# Side-chain replacements in a minibinder for CutC

The target is CutC, a PF03932 family protein.

Target sequence: MKKLEIACFTNASIQIAFENGADRIELCDQMEVGGTTPSIEMVKFASKFNIPKYIMIRPRGGNFIYSDVEFQIMKKSILEFKNQNINGFVFGLLTEDFQVDIAKNKELIQLAHPLPCTFHRAFDQVIEVQQALEDCISCGFENILTSGTKKTALEGKEFIKDLIQQANNRIIIMPGGGVRSSNIEELNSFVNSNWYHSAAITDGYEIANTEEIQNLKQKLHA

Starting binder sequence: MKSGQERFFEILEKQEGISEKLKARMKFFTKRMGWSDEDWSILAEALAINPDAYEKALFRELR

Predicted starting complex, target first:
């Protein structure tokens, strides 16, 4: 059965995702910069819903090359949120050479243990994609969220398919980036992933759309 | 009138605080992403303000 993760930028989206059959939610703030670490208040609200919850650990918008101070903020956030009823973390750190920062990512994964971690779309910014996949595996990530280095997952579907083949079931490749009910059937028939990621937003507002989530689930089961 | 892509590359080449290595990587990365001319125009305008504005605009478009 194919599974759907919904990116939630508001409390309303959490409730909508839970009520409409999302298999997991990702909690974020600041949609306008692609998602940052959510408030503790949002995480506590999400605890009311019996659905797996992955927490974005991203202290600011912009690039994925973090100072020592920013890295300490990320570590503090992981420790704070581990004490909440949550199920995983989302982050992704790059070196100044746009390679996976193996040491820093591995340190965060160890800190998050035993909770699984997703490497987010910083993956789409790496210079050497095949090496970055191996680096993420060696760090111990559960998932990679990627659009195949293109603006959207549909445009990047050939890269995503190649990544799934190279991964050889050692890590989950989760397509994301503009994934919507209008394209998910074509995307899935081509890449055949087990997990898909969508914000399910249809009108430029920050709230996931009920019918869109339903359509995404239906097309993944068709 | 210059395309958004032409404007972006012209502005990037004038950046004195960005190394030639980093400029080459930014060009490689942005070509790979497959941006529209409208996307290029948004990023060009943000870069003209400063590199921080560019990075915020860039990552806004990745969801």
């Amino acid at each position: 059965m194919k599974k759907l993760e919904i990116a939630c930028f508001t409390n309303a989206s959490i409730q909508i995702a839970f009520e409409n059959g999302a298999d997991r939610i990702e909690l974020c703030d600041q949609m306008e910069v692609g998602g940052t670490t959510p408030s503790i208040e949002m995480v506590k609200f999400a605890s009311k819903f019996n659905i797996p919850k992955y927490i974005m650990i991203r202290p600011r918008g912009g690039n994925f090359i973090y100072s020592d101070v920013e890295f300490q903020i990320m570590k503090k956030s992981i420790l704070e949120f581990k004490n909440q009823n949550i199920n995983g973390f989302v982050f992704g750190l790059l070196t100044e050479d746009f390679q996976v920062d193996i040491a820093k990512n591995k340190e965060l994964i160890q800190l998050a243990h035993p909770l699984p971690c997703t490497f987010h779309r910083a993956f789409d910014q790496v210079i050497e994609v095949q090496q970055a996949l191996e680096d993420c595996i060696s760090c111990g990530f559960e998932n990679i969220l990627t659009s195949g280095t293109k603006k959207t997952a549909l445009e990047g579907k050939e890269f995503i398919k190649d990544l799934i083949q190279q991964a050889n079931n050692r890590i989950i490749i989760m397509p994301g980036g503009g994934v919507r009910s209008s394209n998910i059937e074509e995307l899935n028939s081509f890449v055949n992933s087990n997990w898909y990621h969508s914000a399910a937003i249809t009108d430029g507002y920050e709230i996931a759309n009920t019918e869109e989530i339903q359509n995404l689930k239906q097309k993944l089961h068709a | 009138m210059k395309s958004g892509q032409e404007r972006f590359f012209e502005i990037l080449e004038k950046q004195e605080g960005i190394s030639e290595k980093l400029k080459a990587r930014m060009k490689f990365f942005t070509k790979r992403m497959g941006w529209s001319d409208e996307d290029w125009s948004i990023l060009a305008e943000a870069l003209a303000i400063n590199p921080d504005a560019y990075e915020k605009a860039l990552f806004r478009e990745l969801r």

All structures and binding outcomes described here are computed predictions, not laboratory measurements.

## Asparagine in place of Arg32

Does asparagine in place of the binder's Arg32 push predicted affinity up or down?

Result: Down. From helix 2, arginine hydrogen-bonds to the target backbone at Asp124, Val126 and Ile127 and rests against Thr149. Asparagine is probably too short to span these groups, though its placement is uncertain. The starting sequence remains the working design.

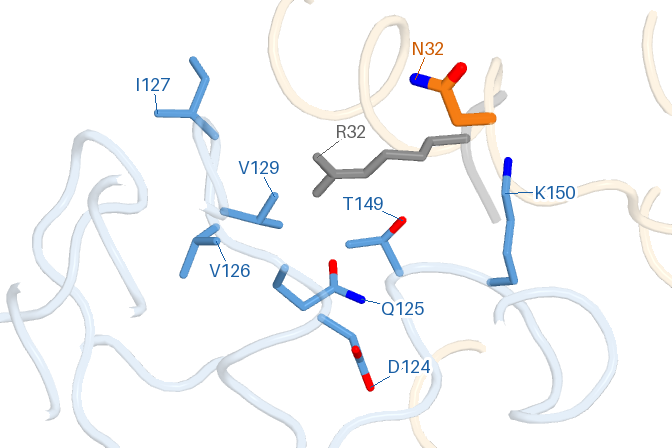
Asparagine (orange) replaces Arg32 (gray), with target residues including Asp124, Val126 and Ile127 in blue. Here and below, any dashes link polar atoms that lie close in one sampled model; the text counts only contacts that most of the models share.

## Leucine in place of Arg32

True or false: the Leu32 variant is predicted to outperform the working design.

Result: False, it should bind far worse. No reliable bound arrangement emerges, but leucine's side chain cannot donate hydrogen bonds, which suggests that hydrophobic bulk is no substitute for them. Arg32 stays.

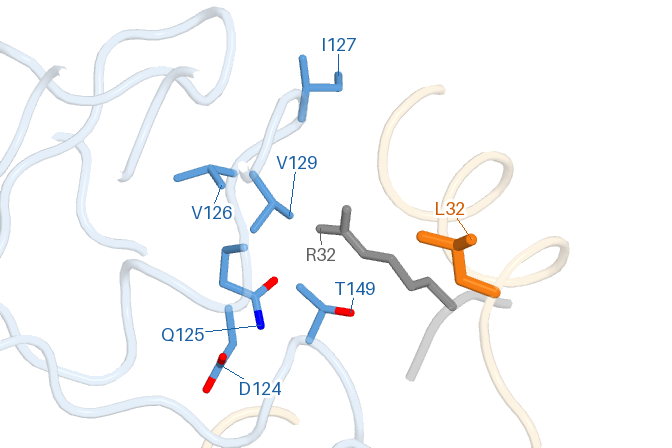
Leucine replaces Arg32 near target Asp124, Val126 and Thr149.

## Isoleucine in place of Arg63

Might isoleucine in place of the binder's terminal Arg63 be expected to weaken binding?

Result: No; binding should be similar. Arginine touches target Phe9, forms a salt bridge with Glu26 and hydrogen-bonds to the Gly34 backbone. Isoleucine merely rests against Gly34, so those interactions seem to offer little net benefit. The replacement is not kept.

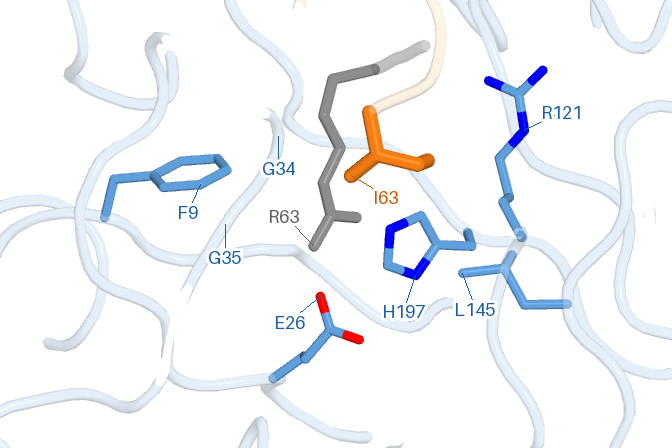
Isoleucine replaces Arg63 near target Phe9, Glu26 and Gly34.

## Tyrosine in place of Arg32, histidine in place of Glu55

Should this double variant bind more tightly or more loosely than the working design?

Result: Far more loosely, by prediction. It gives up Arg32's side-chain hydrogen bonds and the helix 4 glutamate that bonds to target Asn63. The earlier variants make Arg32 the suspect, but no dependable structure emerges and the effects cannot be separated. Neither replacement is kept.

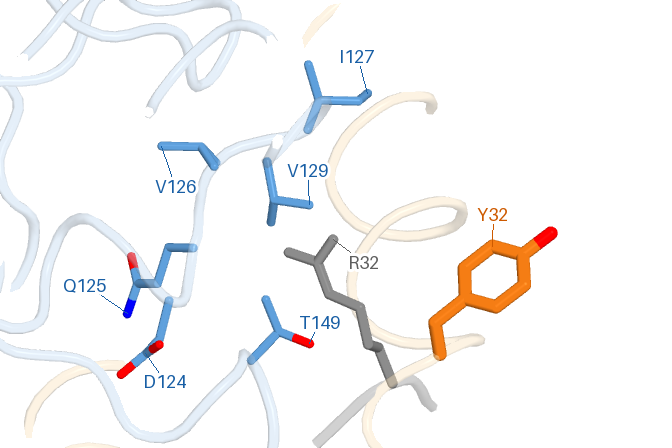
Tyrosine replaces Arg32 near target Asp124, Val126 and Ile127.

## Aspartate in place of Leu62

Does aspartate at this helix 4 position improve or worsen modelled binding?

Result: Neither; it looks neutral. Leucine lies against target Arg121 and bonds to it through its backbone, whereas aspartate only grazes Arg121, Gly177 and Gly178. Binder Trp35 also loses its packing against target Lys151. The contacts do not explain the tolerance. Leu62 stays.

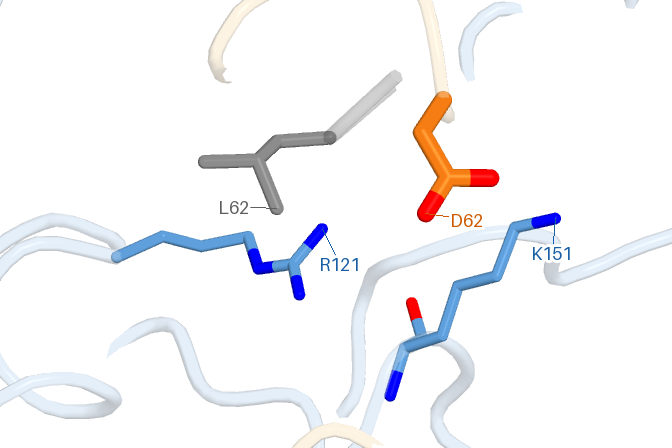
Aspartate replaces Leu62 near target Arg121 and Lys151, with the old binder overlaid on the new pose.

## Phenylalanine in place of Trp35

Is the predicted effect of this loop replacement on affinity enhancing, neutral or detrimental?

Result: Enhancing. Tryptophan presses against target Lys151, while phenylalanine only brushes it. The smaller ring may suit the loop better, but the contacts show no clear reason. Phe35 joins the working design.

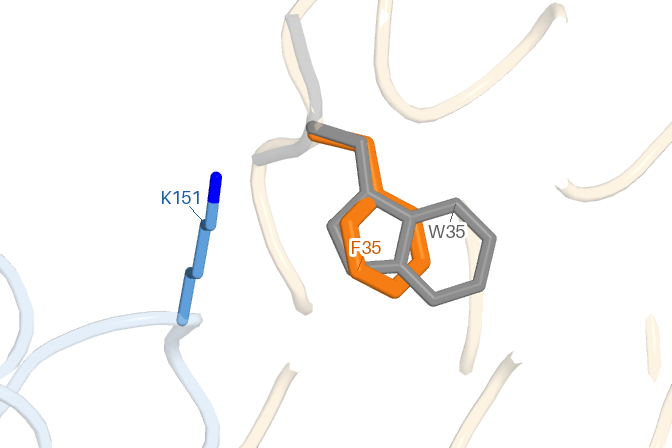
Phenylalanine replaces Trp35 beside target Lys151.

## Lysine in place of both Arg32 and Arg63

Do these two lysines push the binder's computed affinity up or down?

Result: Far down. Arg32 bonds to the target backbone at Asp124 and Val126, and Arg63 pairs with target Glu26; the variant's contacts are uncertain. Lysine keeps the charge but lacks arginine's fan of hydrogen-bond donors. Since position 63 tolerates isoleucine, position 32 is the likelier cause. Both arginines stay.

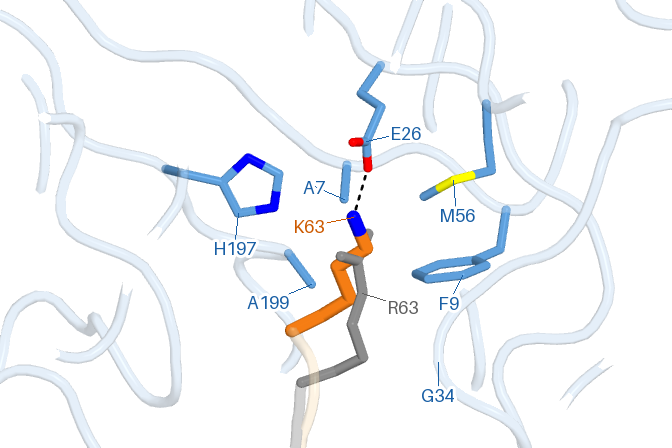
Lysine replaces Arg63 near target Phe9, Glu26 and Gly34.

## Serine in place of Glu61

True or false: the Ser61 variant would outperform the working design.

Result: False, a tie is predicted. Either side chain at this helix 4 position only skims target Lys151, so little appears to be at stake. Glu61 stays.

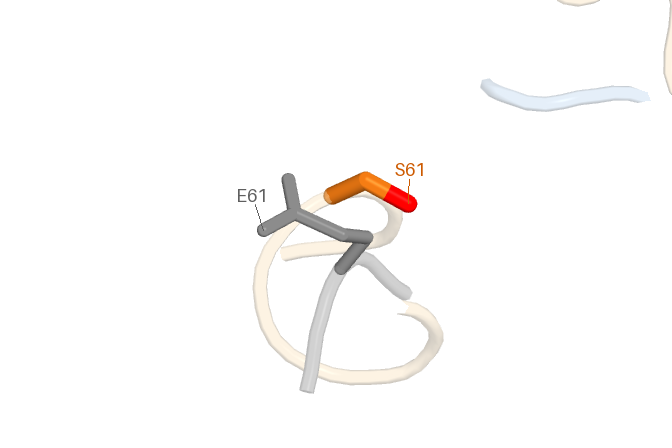
Serine replaces Glu61, with no target residue close enough to draw.

## Leucine in place of Arg25

Might leucine at this helix 2 position be expected to weaken binding?

Result: No; binding should be similar. Leucine loses arginine's hydrogen bond to the target's Asp97 backbone but still sits against Asp97, Phe98 and Ile127. A new salt bridge from binder Glu61 to target Lys151 may compensate. The working design is unchanged.

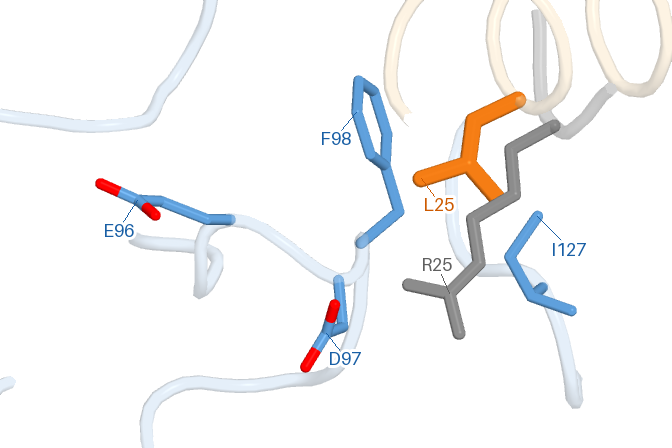
Leucine replaces Arg25 near target Asp97, Phe98 and Ile127.

## Histidine in place of Arg25

Is the His25 variant predicted to bind more tightly or more loosely?

Result: More tightly. Histidine keeps contact with target Phe98 and Ile127 and hydrogen-bonds to the backbone of Gln125 instead of Asp97. A compact polar ring may suit this mix of hydrophobic surface and exposed backbone. Elsewhere, binder Lys56 meets target Glu32, while binder Phe29, Glu55 and Arg63 lose interactions with target Phe98, Asn63 and Glu26, respectively. His25 is carried forward.

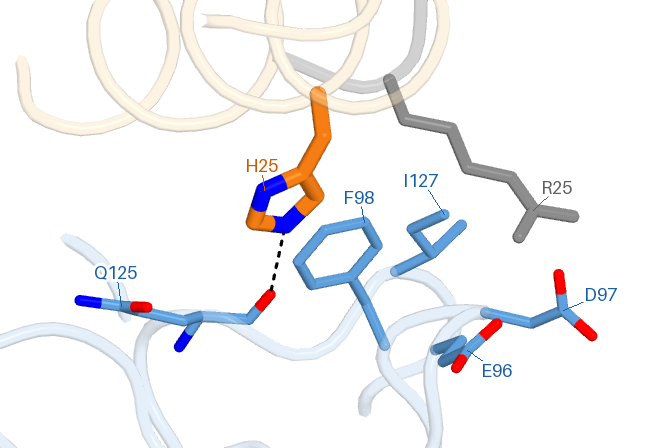
Histidine replaces Arg25 near target Phe98, Gln125 and Ile127.

## Glutamine in place of Met33, glutamate in place of Asp39

Do these replacements in helices 2 and 3 improve or worsen predicted binding?

Result: They worsen it greatly. Like methionine, glutamine lies against target Lys150, and it hydrogen-bonds to the backbone of Thr149 and Lys151. Glutamate preserves aspartate's salt bridge with target Lys151. These contacts leave the drop unexplained, although stripping water from a polar amide may be costly. Neither is kept.

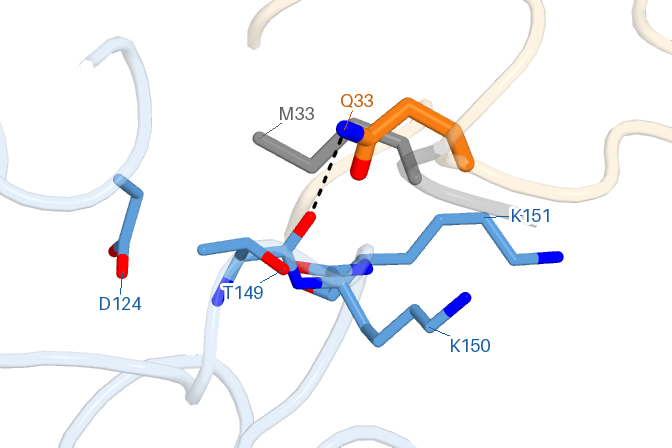
Glutamine replaces Met33 near target Thr149, Lys150 and Lys151.

## Arginine in place of both Glu55 and Glu61

Are these helix 4 charge reversals enhancing, neutral or detrimental for computed affinity?

Result: Detrimental. Position 55 touches target Gly62 either way. At position 61, a salt bridge with target Lys151 gives way to neighbouring positive charges. Repulsion is plausible, though neither replacement is tested alone. Both glutamates stay.

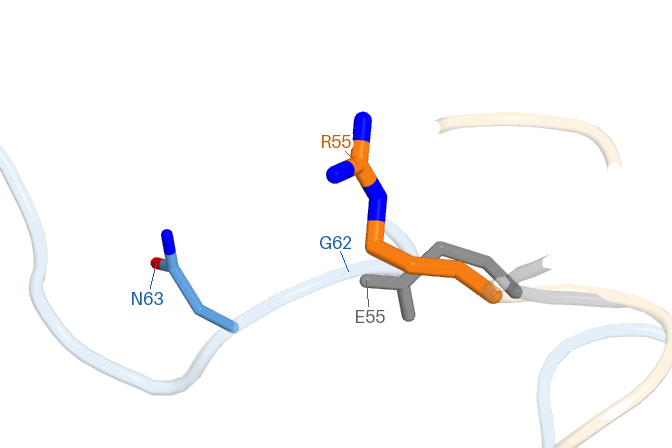
Arginine replaces Glu55 near target Gly62 and Asn63.

## Tyrosine in place of both Phe59 and Leu62

Do these helix 4 tyrosines push predicted affinity up or down?

Result: Up. Tyr59 covers target Val33 and Gly34 as phenylalanine does. Leu62 touches target Lys151 and bonds through its backbone to Arg121, whereas Tyr62 leans on Arg121 and makes a backbone hydrogen bond with target Gly178. That rearrangement may help, but the gain belongs to the pair. Both are carried forward.

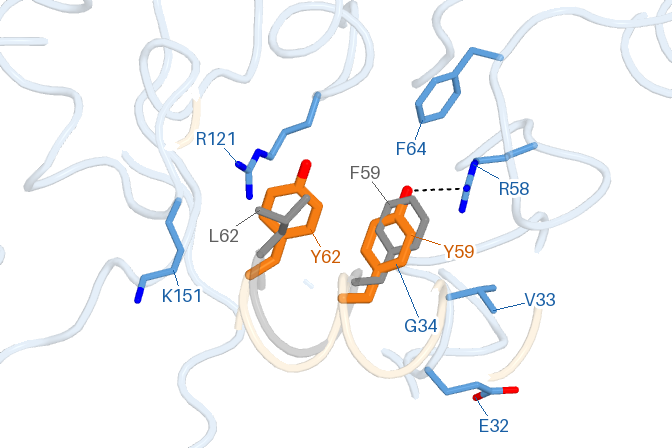
Tyrosines replace Phe59 and Leu62 near target Val33, Gly34, Arg121 and Lys151.

## Glutamate in place of Leu22

True or false: the Glu22 variant would outperform the working design.

Result: True, it is predicted to bind better. This helix 2 position trades hydrophobic contact with target Phe98 for a hydrogen bond to target Asn63. A carboxylate readily accepts a bond from an amide, which may explain the gain. Glu22 is kept.

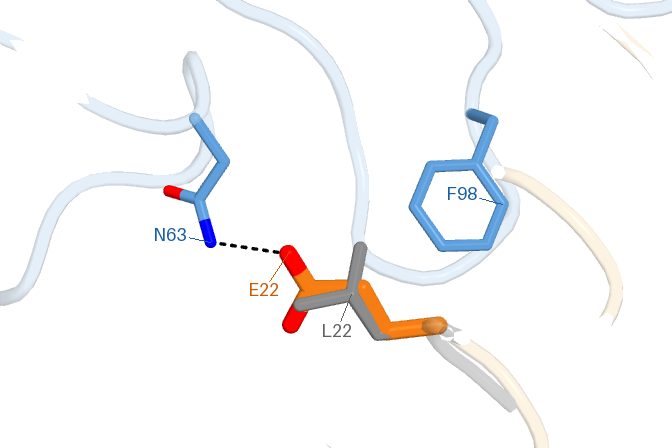
Glutamate replaces Leu22 near target Asn63 and Phe98.

## Tryptophan in place of Glu22, asparagine in place of Met33

Might this variant bind more poorly?

Result: Yes, far poorer binding is expected. Tryptophan abandons the bond to target Asn63 and rests on Phe98. Asparagine adds hydrogen bonds to the target backbone at Thr149 and Lys151 but loses methionine's packing against Lys151. Both variants with an amide at position 33 fare badly, hinting at a hydrophobic preference, but each carries a second replacement. Glu22 and Met33 stay.

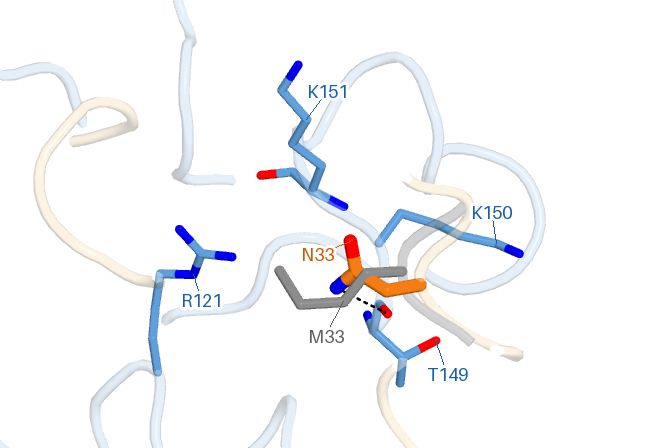
Asparagine replaces Met33 near target Thr149, Lys150 and Lys151.

## Lysine in place of Tyr59

Is the Lys59 variant expected to bind more tightly or more loosely?

Result: Neither; it should bind about as well. Lysine still covers target Val33 and Gly34, so a ring seems unnecessary. It brings positive charge near target Arg58, and binder Tyr62 loses its bond to target Gly178, perhaps offset by binder Asp39 settling against target Lys151. Tyr59 stays.

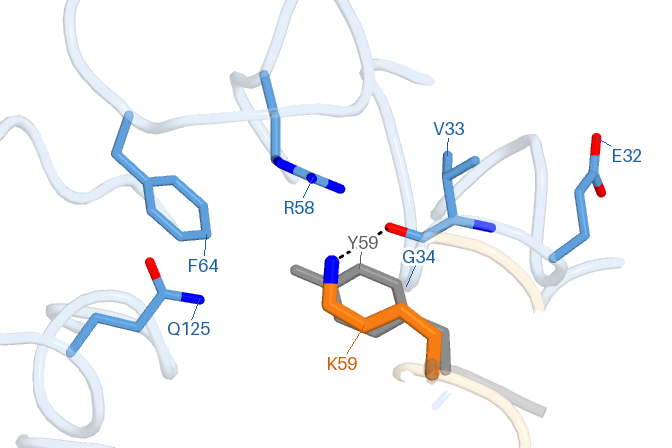
Lysine replaces Tyr59 near target Val33, Gly34 and Arg58.

## Histidine in place of Lys56

Does this helix 4 replacement improve or worsen modelled binding?

Result: Neither; it looks neutral. Lysine's packing against target Glu32 becomes a backbone-to-backbone hydrogen bond with the same residue, apparently an even exchange. Lys56 stays.

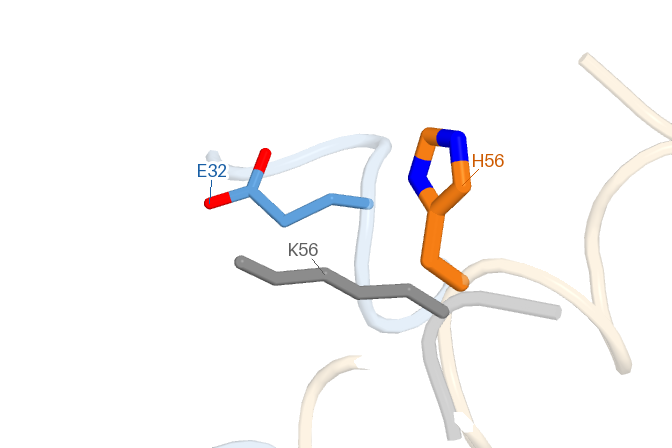
Histidine replaces Lys56 beside target Glu32.

## Lysine in place of Glu61, leucine in place of Tyr62

Is this pair's predicted effect on affinity enhancing, neutral or detrimental?

Result: Enhancing. Glu61 now lacks a steady target partner, and lysine only grazes target Lys151. Leucine keeps tyrosine's contacts with target Arg121 and Lys151 but loses the backbone bond to Gly178. Binder Arg63 takes up that bond and touches target Met31, so a resettled tail may be responsible. Both replacements are kept, and neither can be credited alone.

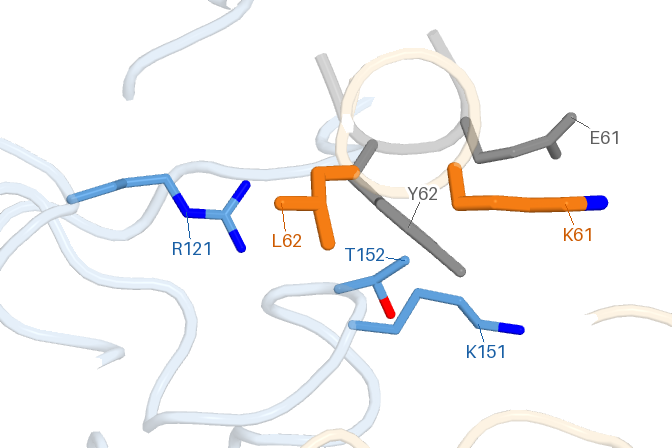
Lysine replaces Glu61 and leucine replaces Tyr62 near target Arg121, Lys151 and Thr152.

## The final design

The best design overall carries Glu22, His25, Phe35, Tyr59 and Lys61. It is predicted to bind far better than the start, with a confidently modelled interface.

Final binder sequence: MKSGQERFFEILEKQEGISEKEKAHMKFFTKRMGFSDEDWSILAEALAINPDAYEKALYRKLR

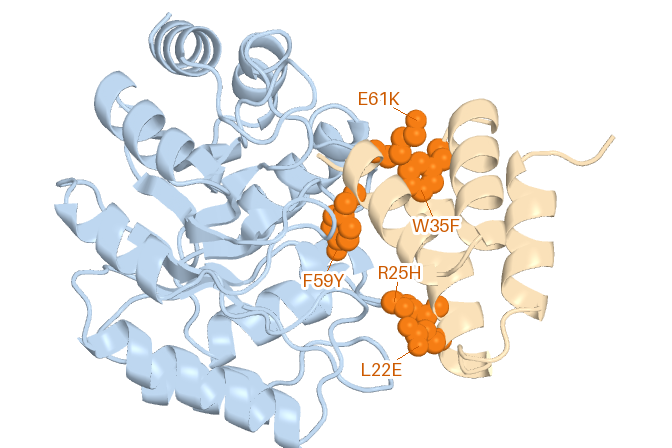
The final complex shows the target in pale blue and the binder in pale orange, with side chains that differ from the start as orange spheres.

## What does CutC want from a binder?

Above all, the predictions favor arginine at binder position 32, hydrogen-bonding to the target backbone at Asp124 and Val126. They also favor histidine at 25 against target Phe98 and Gln125, and glutamate at 22 facing target Asn63. Around target Lys150 and Lys151, they favor phenylalanine over tryptophan at 35 and, less certainly, methionine at 33 and a salt-bridging aspartate at 39.

Helix 4 and the tail appear more forgiving. Position 59 covers target Val33 and Gly34 with either a ring or a long chain, and positions 56, 61, 62 and 63 each tolerate a single replacement. The predictions argue against replacing Arg32, against arginines at both 55 and 61, and against the tested pairs that put a polar amide at 33.